The target was the anti-sigma factor antagonist from Gammaproteobacteria.

Target sequence: MSAKNGSGNRWWCSRGTGVGRDKMELTKRVLDNTVVVDIAGSLDTQTAGSAIDALQVHLDTSPDHLLINLSGLDFVSSSGLRVILRAAKRVRAYGGKMKVCGAQGMVKEVLEISGFDRLLELHDEEAQALAAF

Starting nanobody (VHH), numbered sequentially along the chain: EVQLVESGGGLVQAGGSLRLSCAASGFTSDDLDMYWYRQAPGKEREWVAAIVFDDFTDYADSVKGRFTISRDNSKNTVYLQMNSLKPEDTAVYYCNVIELYDYGLPANYWGQGTQVTVSS

Co-folded model of the target and the binder:
């Protein structure tokens, strides 16, 4: 099922990719001394392994500040939440700080119901999260 | 039917210890986030401790070093070992379990609570 979060626009599904829930992109940016990781698409059982591997590369440098930006994420399952918690556990282990921002719609709701707002520092916008470091 | 059964509350002198248990049954998922909350008379319910995936644990500042959360996944039971108890720890303690799925929204369940009273 090509399910979409938001306006009902099927733009990225019509570009020859599979259903949106089966695709995930993870990209890195560096802003001063903060590593920002953008996760887009779907973070679920099918994509969690790739997300762990990609994220591990950035965690191996032990960045003092890590920000995970979920503004492009359309879907997250229990397997996806485990990816985020593994990152948090790793960052805590080397004494760094991790924050999360940009969750919208169903993804934001899943994070809140799952108690992640008590376990992690969540911000609505990237700028807010960056300022809070 | 989902059931949460809390036990282990009671009256204890300051400096003493109690161990709370919450047995969870009736869940269809193996992915359970388990929490303890407490509510003192006239106060808002507050988070105490969490144990989630892969035994990631965290604690409220007021209980760090004194309380330990743990679980037995074979029994779906979460424990709260409470040491060095203070009168300020007097509250009804609630088990909170969040059932996680690979689809849909998580489900949130609360126990009925167990009273802990710490005398000075």
């Amino acid at each position: 099922m090509s399910a979409k979060n938001g306006s009902g626009n099927r733009w990225w599904c019509s570009r020859g990719t599979g259903v949106g829930r089966d695709k995930m992109e993870l990209t890195k940016r560096v802003l001063d001394n903060t590593v920002v990781v953008d996760i887009a698409g779907s973070l679920d059982t099918q994509t969690a392994g790739s997300a762990i591997d990609a994220l591990q590369v950035h965690l191996d440098t032990s960045p003092d500040h890590l920000l995970i930006n979920l503004s492009g994420l359309d879907f997250v399952s229990s397997s996806g939440l485990r990816v985020i918690l593994r990152a948090a556990k790793r960052v805590r282990a080397y004494g760094g700080k991790m924050k999360v921002c940009g969750a919208q719609g169903m993804v934001k709701e899943v994070l809140e119901i799952s108690g992640f707002d008590r376990l992690l520092e969540l911000h609505d916008e990237e700028a807010q999260a960056l300022a809070a470091f | 039917e989902v059931q949460l059964v809390e036990s282990g509350g009671g009256l204890v002198q300051a400096g003493g210890s109690l161990r709370l248990s919450c047995a969870a049954s009736g869940f269809t998922s193996d992915d359970l986030d388990m929490y303890w909350y407490r509510q003192a008379p006239g106060k808002e319910r507050e988070w105490v401790a969490a144990i989630v995936f892969d035994d990631f644990t965290d604690y409220a500042d007021s209980v760090k070093g004194r309380f330990t959360i743990s679980r037995d996944n074979s029994k779906n039971t979460v424990y709260l070992q409470m040491n060095s108890l203070k009168p300020e720890d007097t509250a009804v303690y609630y088990c909170n379990v969040i059932e996680l799925y690979d689809y849909g929204l998580p489900a949130n369940y609360w126990g009925q609570g167990t009273q802990v009273t710490v005398s000075s």

Every structure and binding outcome below came from prediction, and nothing was measured.

The first mutant was p.Phe53Leu/p.Tyr101Gly. Binder Phe53 in CDR2 had packed against target Arg82, and Tyr101 in CDR3 had a backbone-to-backbone hydrogen bond with target Ser78. The modelled interface was essentially unchanged in quality, and neither mutation was kept. Leu53 touched target Arg82 and Leu85, while Gly101 preserved the hydrogen bond, which needs no side chain.

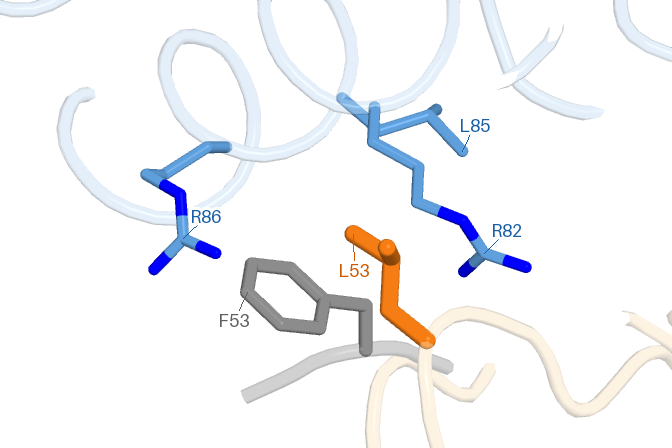
The p.Phe53Leu site with target Arg82, Leu85 and Arg86 (old side chain gray, new one orange, target residues blue). These views use one predicted model apiece and draw its polar contacts as dashes; the discussion ignores those that don't recur across predictions.

In p.Phe56Trp, the CDR2 residue replaced had rested on Ala88, Lys89 and Arg92 of a target helix. This mutant matched the starting design in silico and was set aside. Trp56 lay against target Leu85 and Arg92, suggesting that another large aromatic ring could cover this surface comparably.

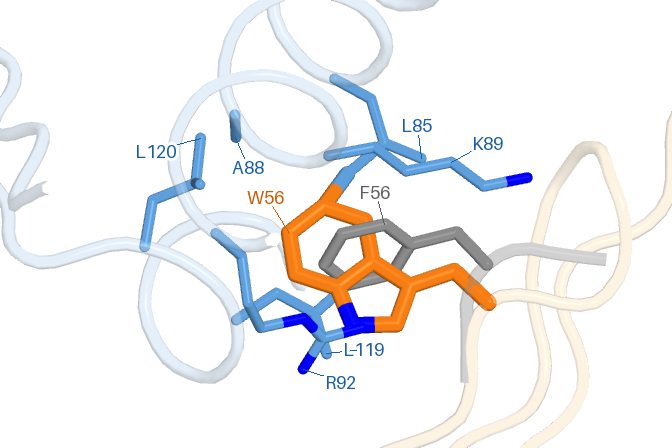
The p.Phe56Trp site with target Leu85, Ala88, Lys89 and Arg92.

The mutation p.Gly104Arg altered a CDR3 glycine with no lasting target contact. The modelled interface neither improved nor deteriorated, so glycine stayed. Arg104 found no steady partner either, which probably explained the indifference.

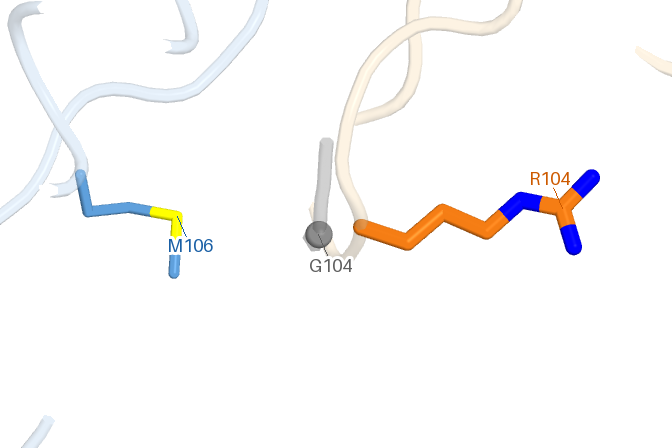
The p.Gly104Arg site with target Met106.

Binder Asp54 in CDR2, changed by p.Asp54Leu, had formed a salt bridge and a backbone hydrogen bond with target Lys89. The mutant underperformed in silico and was discarded. It could not be placed reliably on the target, perhaps because leucine was a poor substitute for an acid beside this positively charged helix.

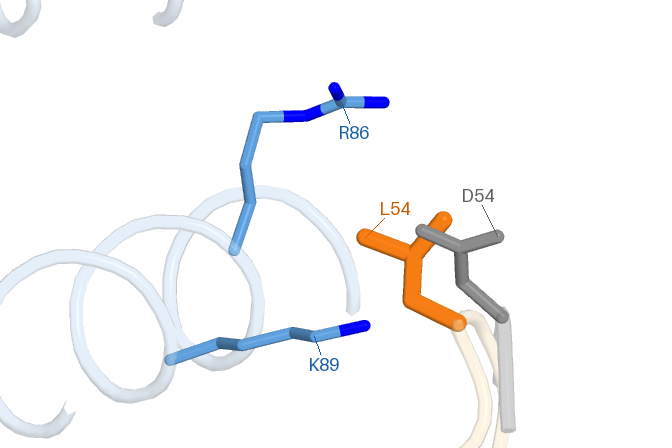
The p.Asp54Leu site with target Arg86 and Lys89.

The double mutant p.Asp33Arg/p.Asp54Glu replaced a CDR1 aspartate that only grazed target Ser114, along with the aspartate paired to target Lys89. The modelled interface deteriorated, and the pair was rejected. The binding mode was too uncertain to assign contacts, and this mutant alone could not show which mutation was responsible.

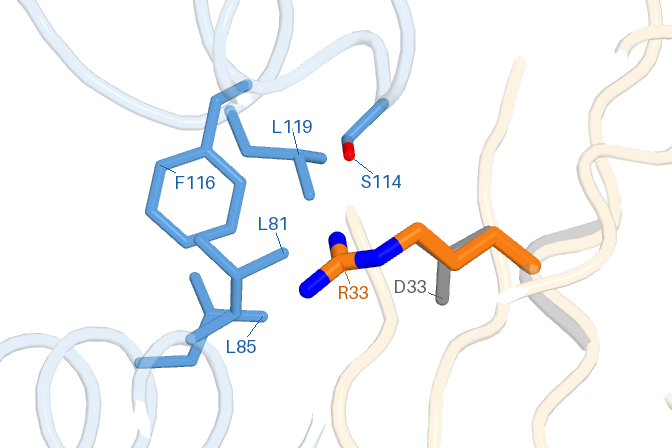
The p.Asp33Arg site with target Leu81, Leu85, Ser114, Phe116 and Leu119.

With p.Gly104Leu, the CDR3 glycine that lacked a target partner became a hydrophobic residue. In silico the mutant was level with the starting design, which was retained. The nanobody shifted, Leu104 met target Trp11 and Trp12, and binder Leu105 lost target Ile113, so gain and loss may have cancelled.

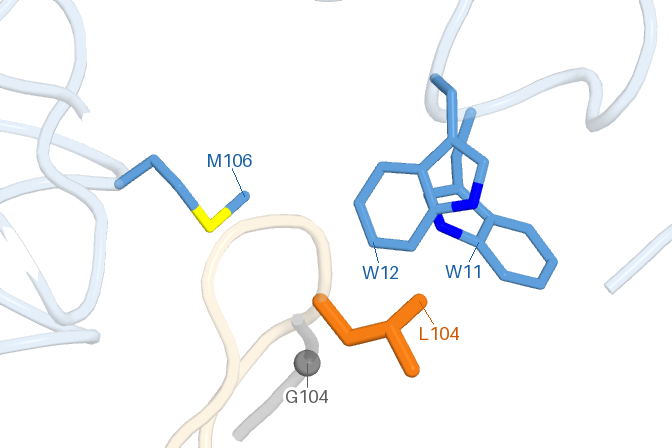
The p.Gly104Leu site with target Trp11, Trp12 and Met106.

On its own, p.Asp54Glu lengthened the acidic side chain that had engaged target Lys89. This mutant outperformed the starting design in silico and became the best design so far. Glu54 had no steady contact, but binder Asp55 took over the salt bridge and backbone hydrogen bond to Lys89, and Phe56 replaced Val52 against target Leu119. The benefit apparently came from resettling CDR2 while keeping its charge. The result also implicated Arg33 in the earlier double mutant.

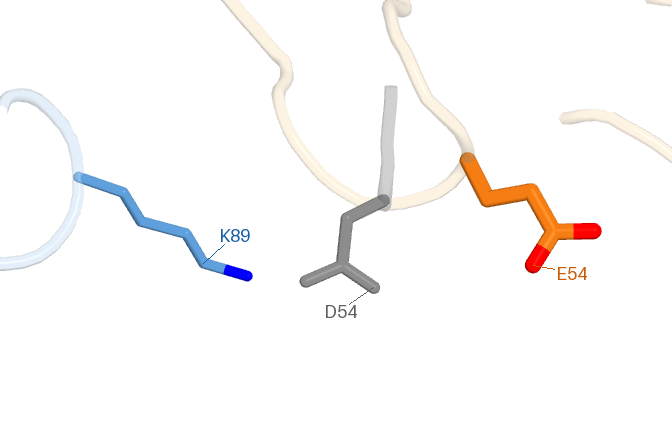
The p.Asp54Glu site with target Lys89.

Next came p.Thr57Ile/p.Asp102Glu. Thr57 in CDR2 had a backbone hydrogen bond to target Arg92, and Asp102 in CDR3 was by then hydrogen-bonded to target Thr45. The modelled interface improved, and both mutations were carried forward. Ile57 kept the backbone bond, while Glu102 bonded to target Thr45, Ser77, Ser78 and Ser79, including the backbones of Thr45 and Ser79. Binder Tyr35 also gained packing on target Leu119. The longer acid plausibly reached further into this hydroxyl-rich site, although neither mutation was tested alone.

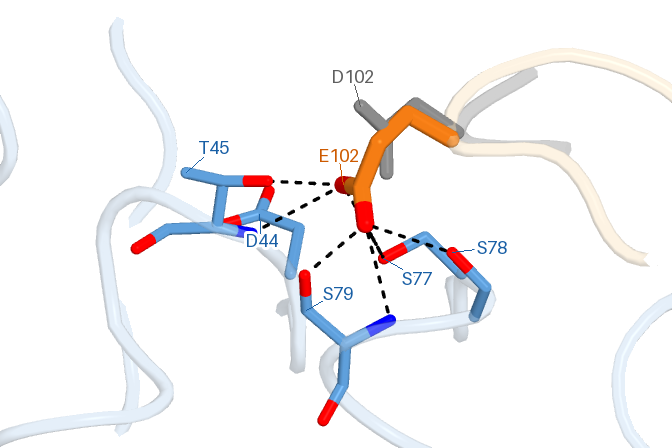
The p.Asp102Glu site with target Thr45, Ser77, Ser78 and Ser79.

In CDR1, p.Asp31Tyr replaced a residue that had packed on and hydrogen-bonded to target Ser78 and formed a salt bridge with target Arg82. The mutant underperformed the best design so far in silico and was dropped. Tyr31 retained only the packing on Ser78, and binder Asp55 lost its backbone bond to target Lys89. A neutral ring probably could not replace the polar interactions of the carboxylate.

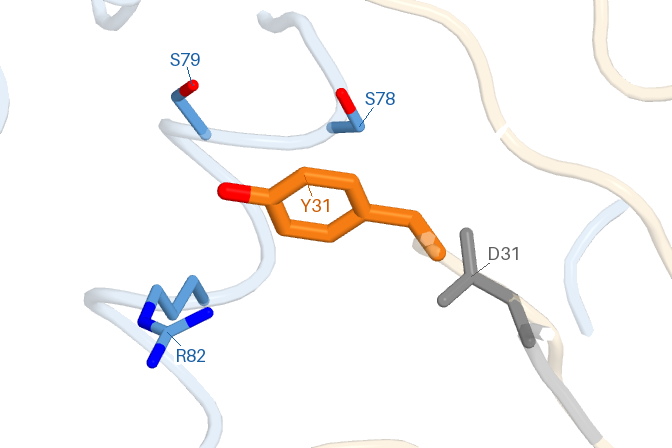
The p.Asp31Tyr site with target Ser78, Ser79 and Arg82.

Ala107 in CDR3 had made no persistent target contact before p.Ala107Lys. No appreciable change in the modelled interface followed, and alanine was kept. Lys107 likewise engaged nothing, consistent with a position outside the binding surface.

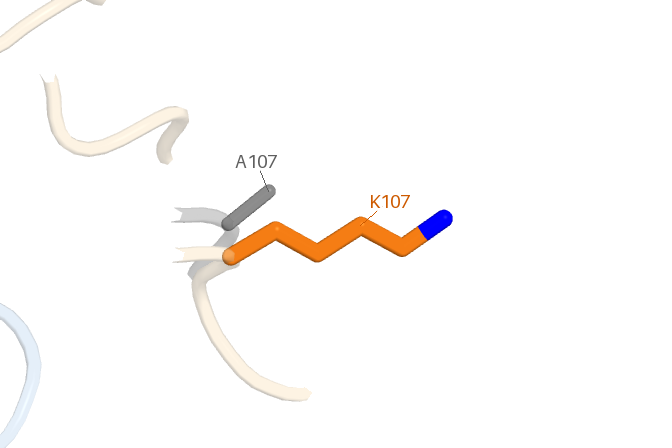
The p.Ala107Lys site, with no target residue near enough to draw.

The mutation p.Glu102Arg reversed the charge of the binder residue bonded to target Thr45 and Ser77 to Ser79. The modelled interface deteriorated sharply, and Glu102 stayed. Arg102 held no steady contact, and hydrogen bonds from binder Asp31 to target Ser78 and binder Tyr37 to target Arg118 also vanished. A site offering hydroxyl and backbone donors likely required an acceptor, a role arginine could not fill.

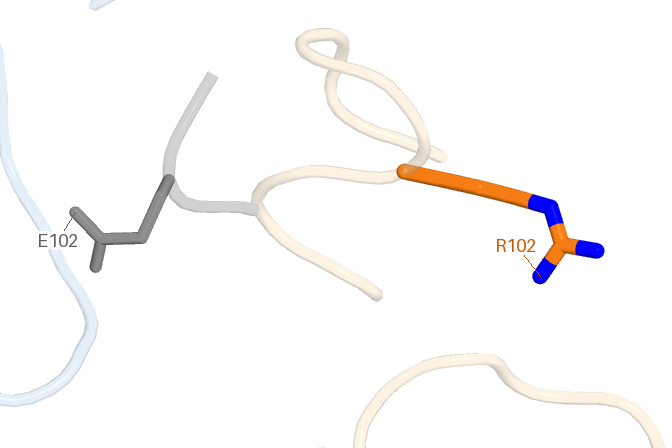
The p.Glu102Arg site, with the old binder overlaid on the new pose and no target residue near enough to draw.

Asp58 in CDR2, the site of p.Asp58Met, had formed a salt bridge with target Arg92. In silico this mutant underperformed, and it was not pursued. Met58 packed on target Leu119, which binder Phe56 no longer touched, and binder Asp55 lost its bonds to target Lys89, although Glu54 gained a backbone bond there. The new packing seemingly did not repay the lost charge pairs.

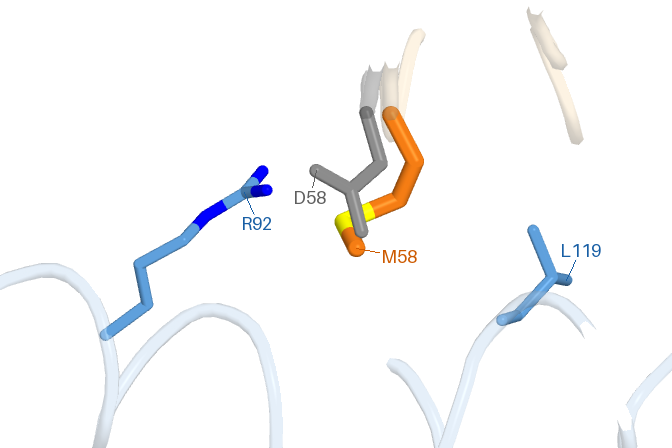
The p.Asp58Met site with target Arg92 and Leu119.

The mutant p.Phe56Gln exchanged the ring then lying across target Leu85, Ala88, Lys89, Arg92 and Leu119 for a polar amide. It underperformed by a wide margin in silico and was rejected. No dependable binding mode emerged, suggesting that covering this largely nonpolar patch was central to docking.

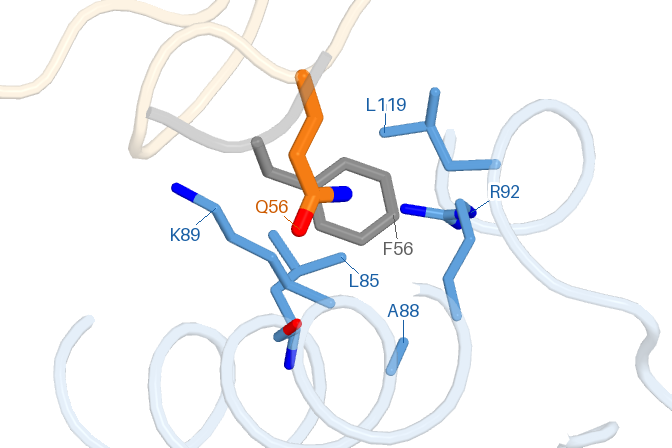
The p.Phe56Gln site with target Leu85, Ala88, Lys89, Arg92 and Leu119.

With p.Asp58Phe, the binder's salt-bridge partner for target Arg92 became aromatic. The modelled interface held about even, and Asp58 was retained. Phe58 packed on target Leu85 and Leu119, while binder Phe56 traded target Leu119 for Arg86. Unlike methionine, the ring left the bonds from binder Asp55 to target Lys89 intact, and its broader packing may have offset the missing salt bridge.

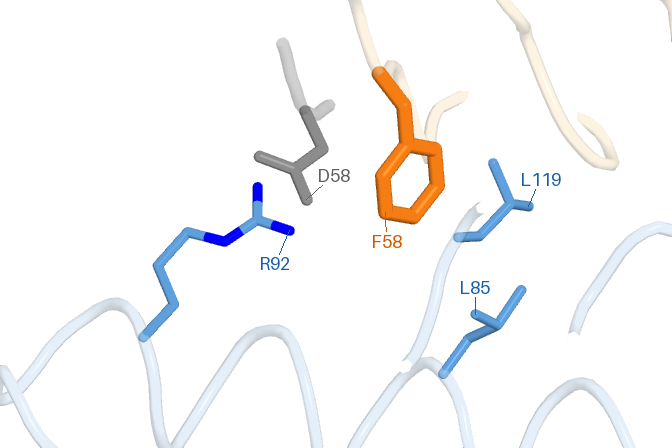
The p.Asp58Phe site with target Leu85, Arg92 and Leu119.

In p.Tyr35Ser, the CDR1 tyrosine replaced had hydrogen-bonded to the backbone of target Ser114 and packed on target Leu119. The modelled interface improved greatly, making this the best design so far. Ser35 only brushed target Arg118, and framework Tyr37 stopped packing on that arginine, but binder Asp33 gained a salt bridge to it and binder Pro106 settled against Ser114. Despite its own contacts, the bulky tyrosine had probably kept its neighbours from fitting closely.

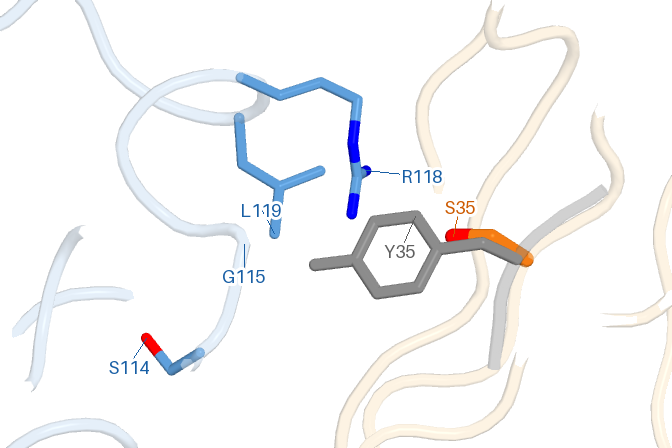
The p.Tyr35Ser site with target Ser114, Gly115, Arg118 and Leu119.

The mutation p.Phe53Leu was then made alone, at a stage when the binder's ring packed on target Leu81, Arg82 and Leu85. It underperformed in silico, so Phe53 remained. Leu53 touched the same residues and binder Val52 gained target Leu119, so the contacts did not explain the decline. The earlier neutral result had involved a different background and an accompanying mutation.

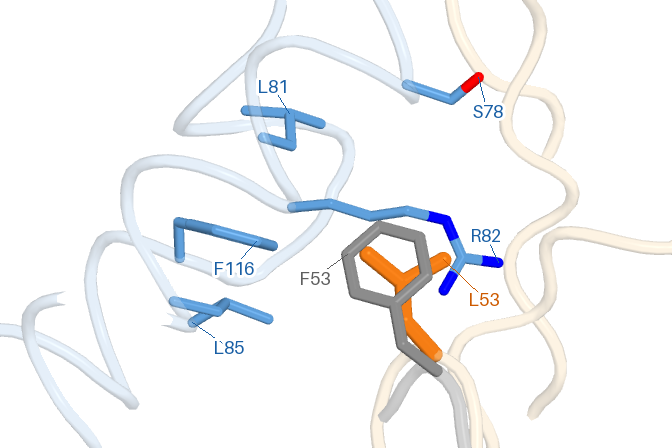
The p.Phe53Leu site with target Ser78, Leu81, Arg82, Leu85 and Phe116.

Binder Ile57, shortened by p.Ile57Val, had bonded to target Arg92 through its backbone. The mutant performed on a par with the best design so far in silico and was not adopted. Val57 made the same bond, as threonine had, suggesting that the main chain mattered most here.

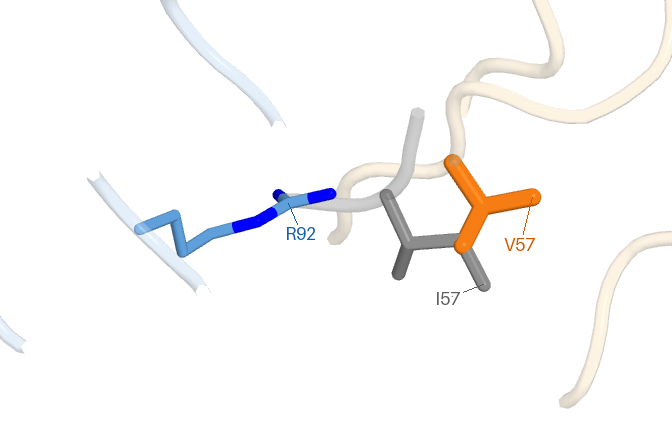
The p.Ile57Val site with target Arg92.

In p.Phe56Leu, an aliphatic side chain replaced the binder ring spanning target Leu85, Ala88, Lys89, Arg92 and Leu119. A large deterioration of the modelled interface followed, and Phe56 was kept. Leu56 reached Leu85, Lys89 and Arg92 but missed Ala88 and Leu119, the latter now touched by binder Val52. Together with the tryptophan and glutamine mutants, this suggested that the patch needed a broad aromatic face, with hydrophobicity alone insufficient.

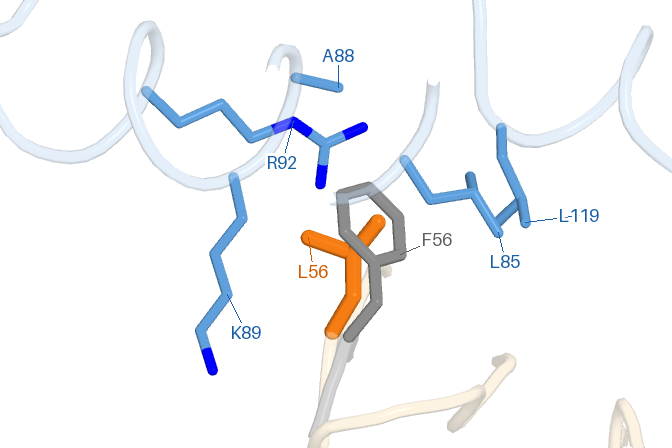
The p.Phe56Leu site with target Leu85, Ala88, Lys89, Arg92 and Leu119.

The best design overall was p.Tyr35Ser/p.Asp54Glu/p.Thr57Ile/p.Asp102Glu, which far outperformed the starting nanobody in silico and had a confidently predicted interface.

Its sequence was: EVQLVESGGGLVQAGGSLRLSCAASGFTSDDLDMSWYRQAPGKEREWVAAIVFEDFIDYADSVKGRFTISRDNSKNTVYLQMNSLKPEDTAVYYCNVIELYEYGLPANYWGQGTQVTVSS

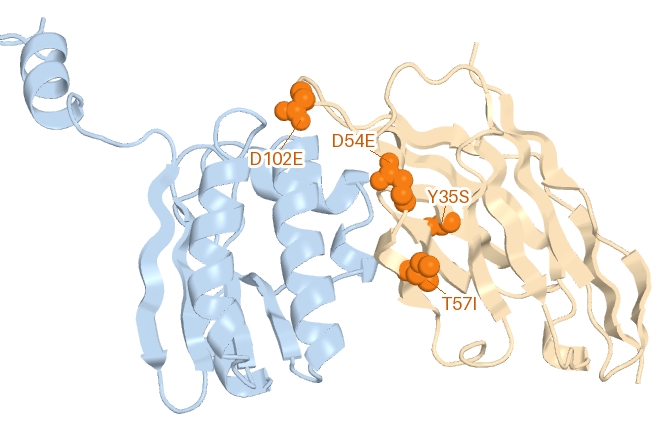
The whole final complex, with the target pale blue, the binder pale orange and the side chains that differ from the start as orange spheres.

Overall, the predictions favored a binder with aromatic and nonpolar packing surrounded by acids. Binder position 56 needed a large aromatic ring over target Leu85, Ala88 and Leu119, supported by Phe53 against target Leu81, Arg82 and Leu85. In CDR3, Leu105 and Pro106 covered target Met106, Val110 and Ile113, and Glu102 accepted hydrogen bonds from target Thr45 and Ser77 to Ser79. Acids complemented the target's basic residues: in the final model, binder Asp31 and Glu54 paired with Arg82, Asp55 with Lys89, Asp58 with Arg92, and Asp33 with Arg118, which framework Tyr37 and Trp47 also engaged. A small serine was preferred to tyrosine at binder position 35, whereas positions 57, 104 and 107 tolerated the alternatives tried. The predictions argued against glutamine or leucine at 56, leucine at 54 or, in the final background, at 53, tyrosine at 31, methionine at 58, and arginine at 102 and probably at 33.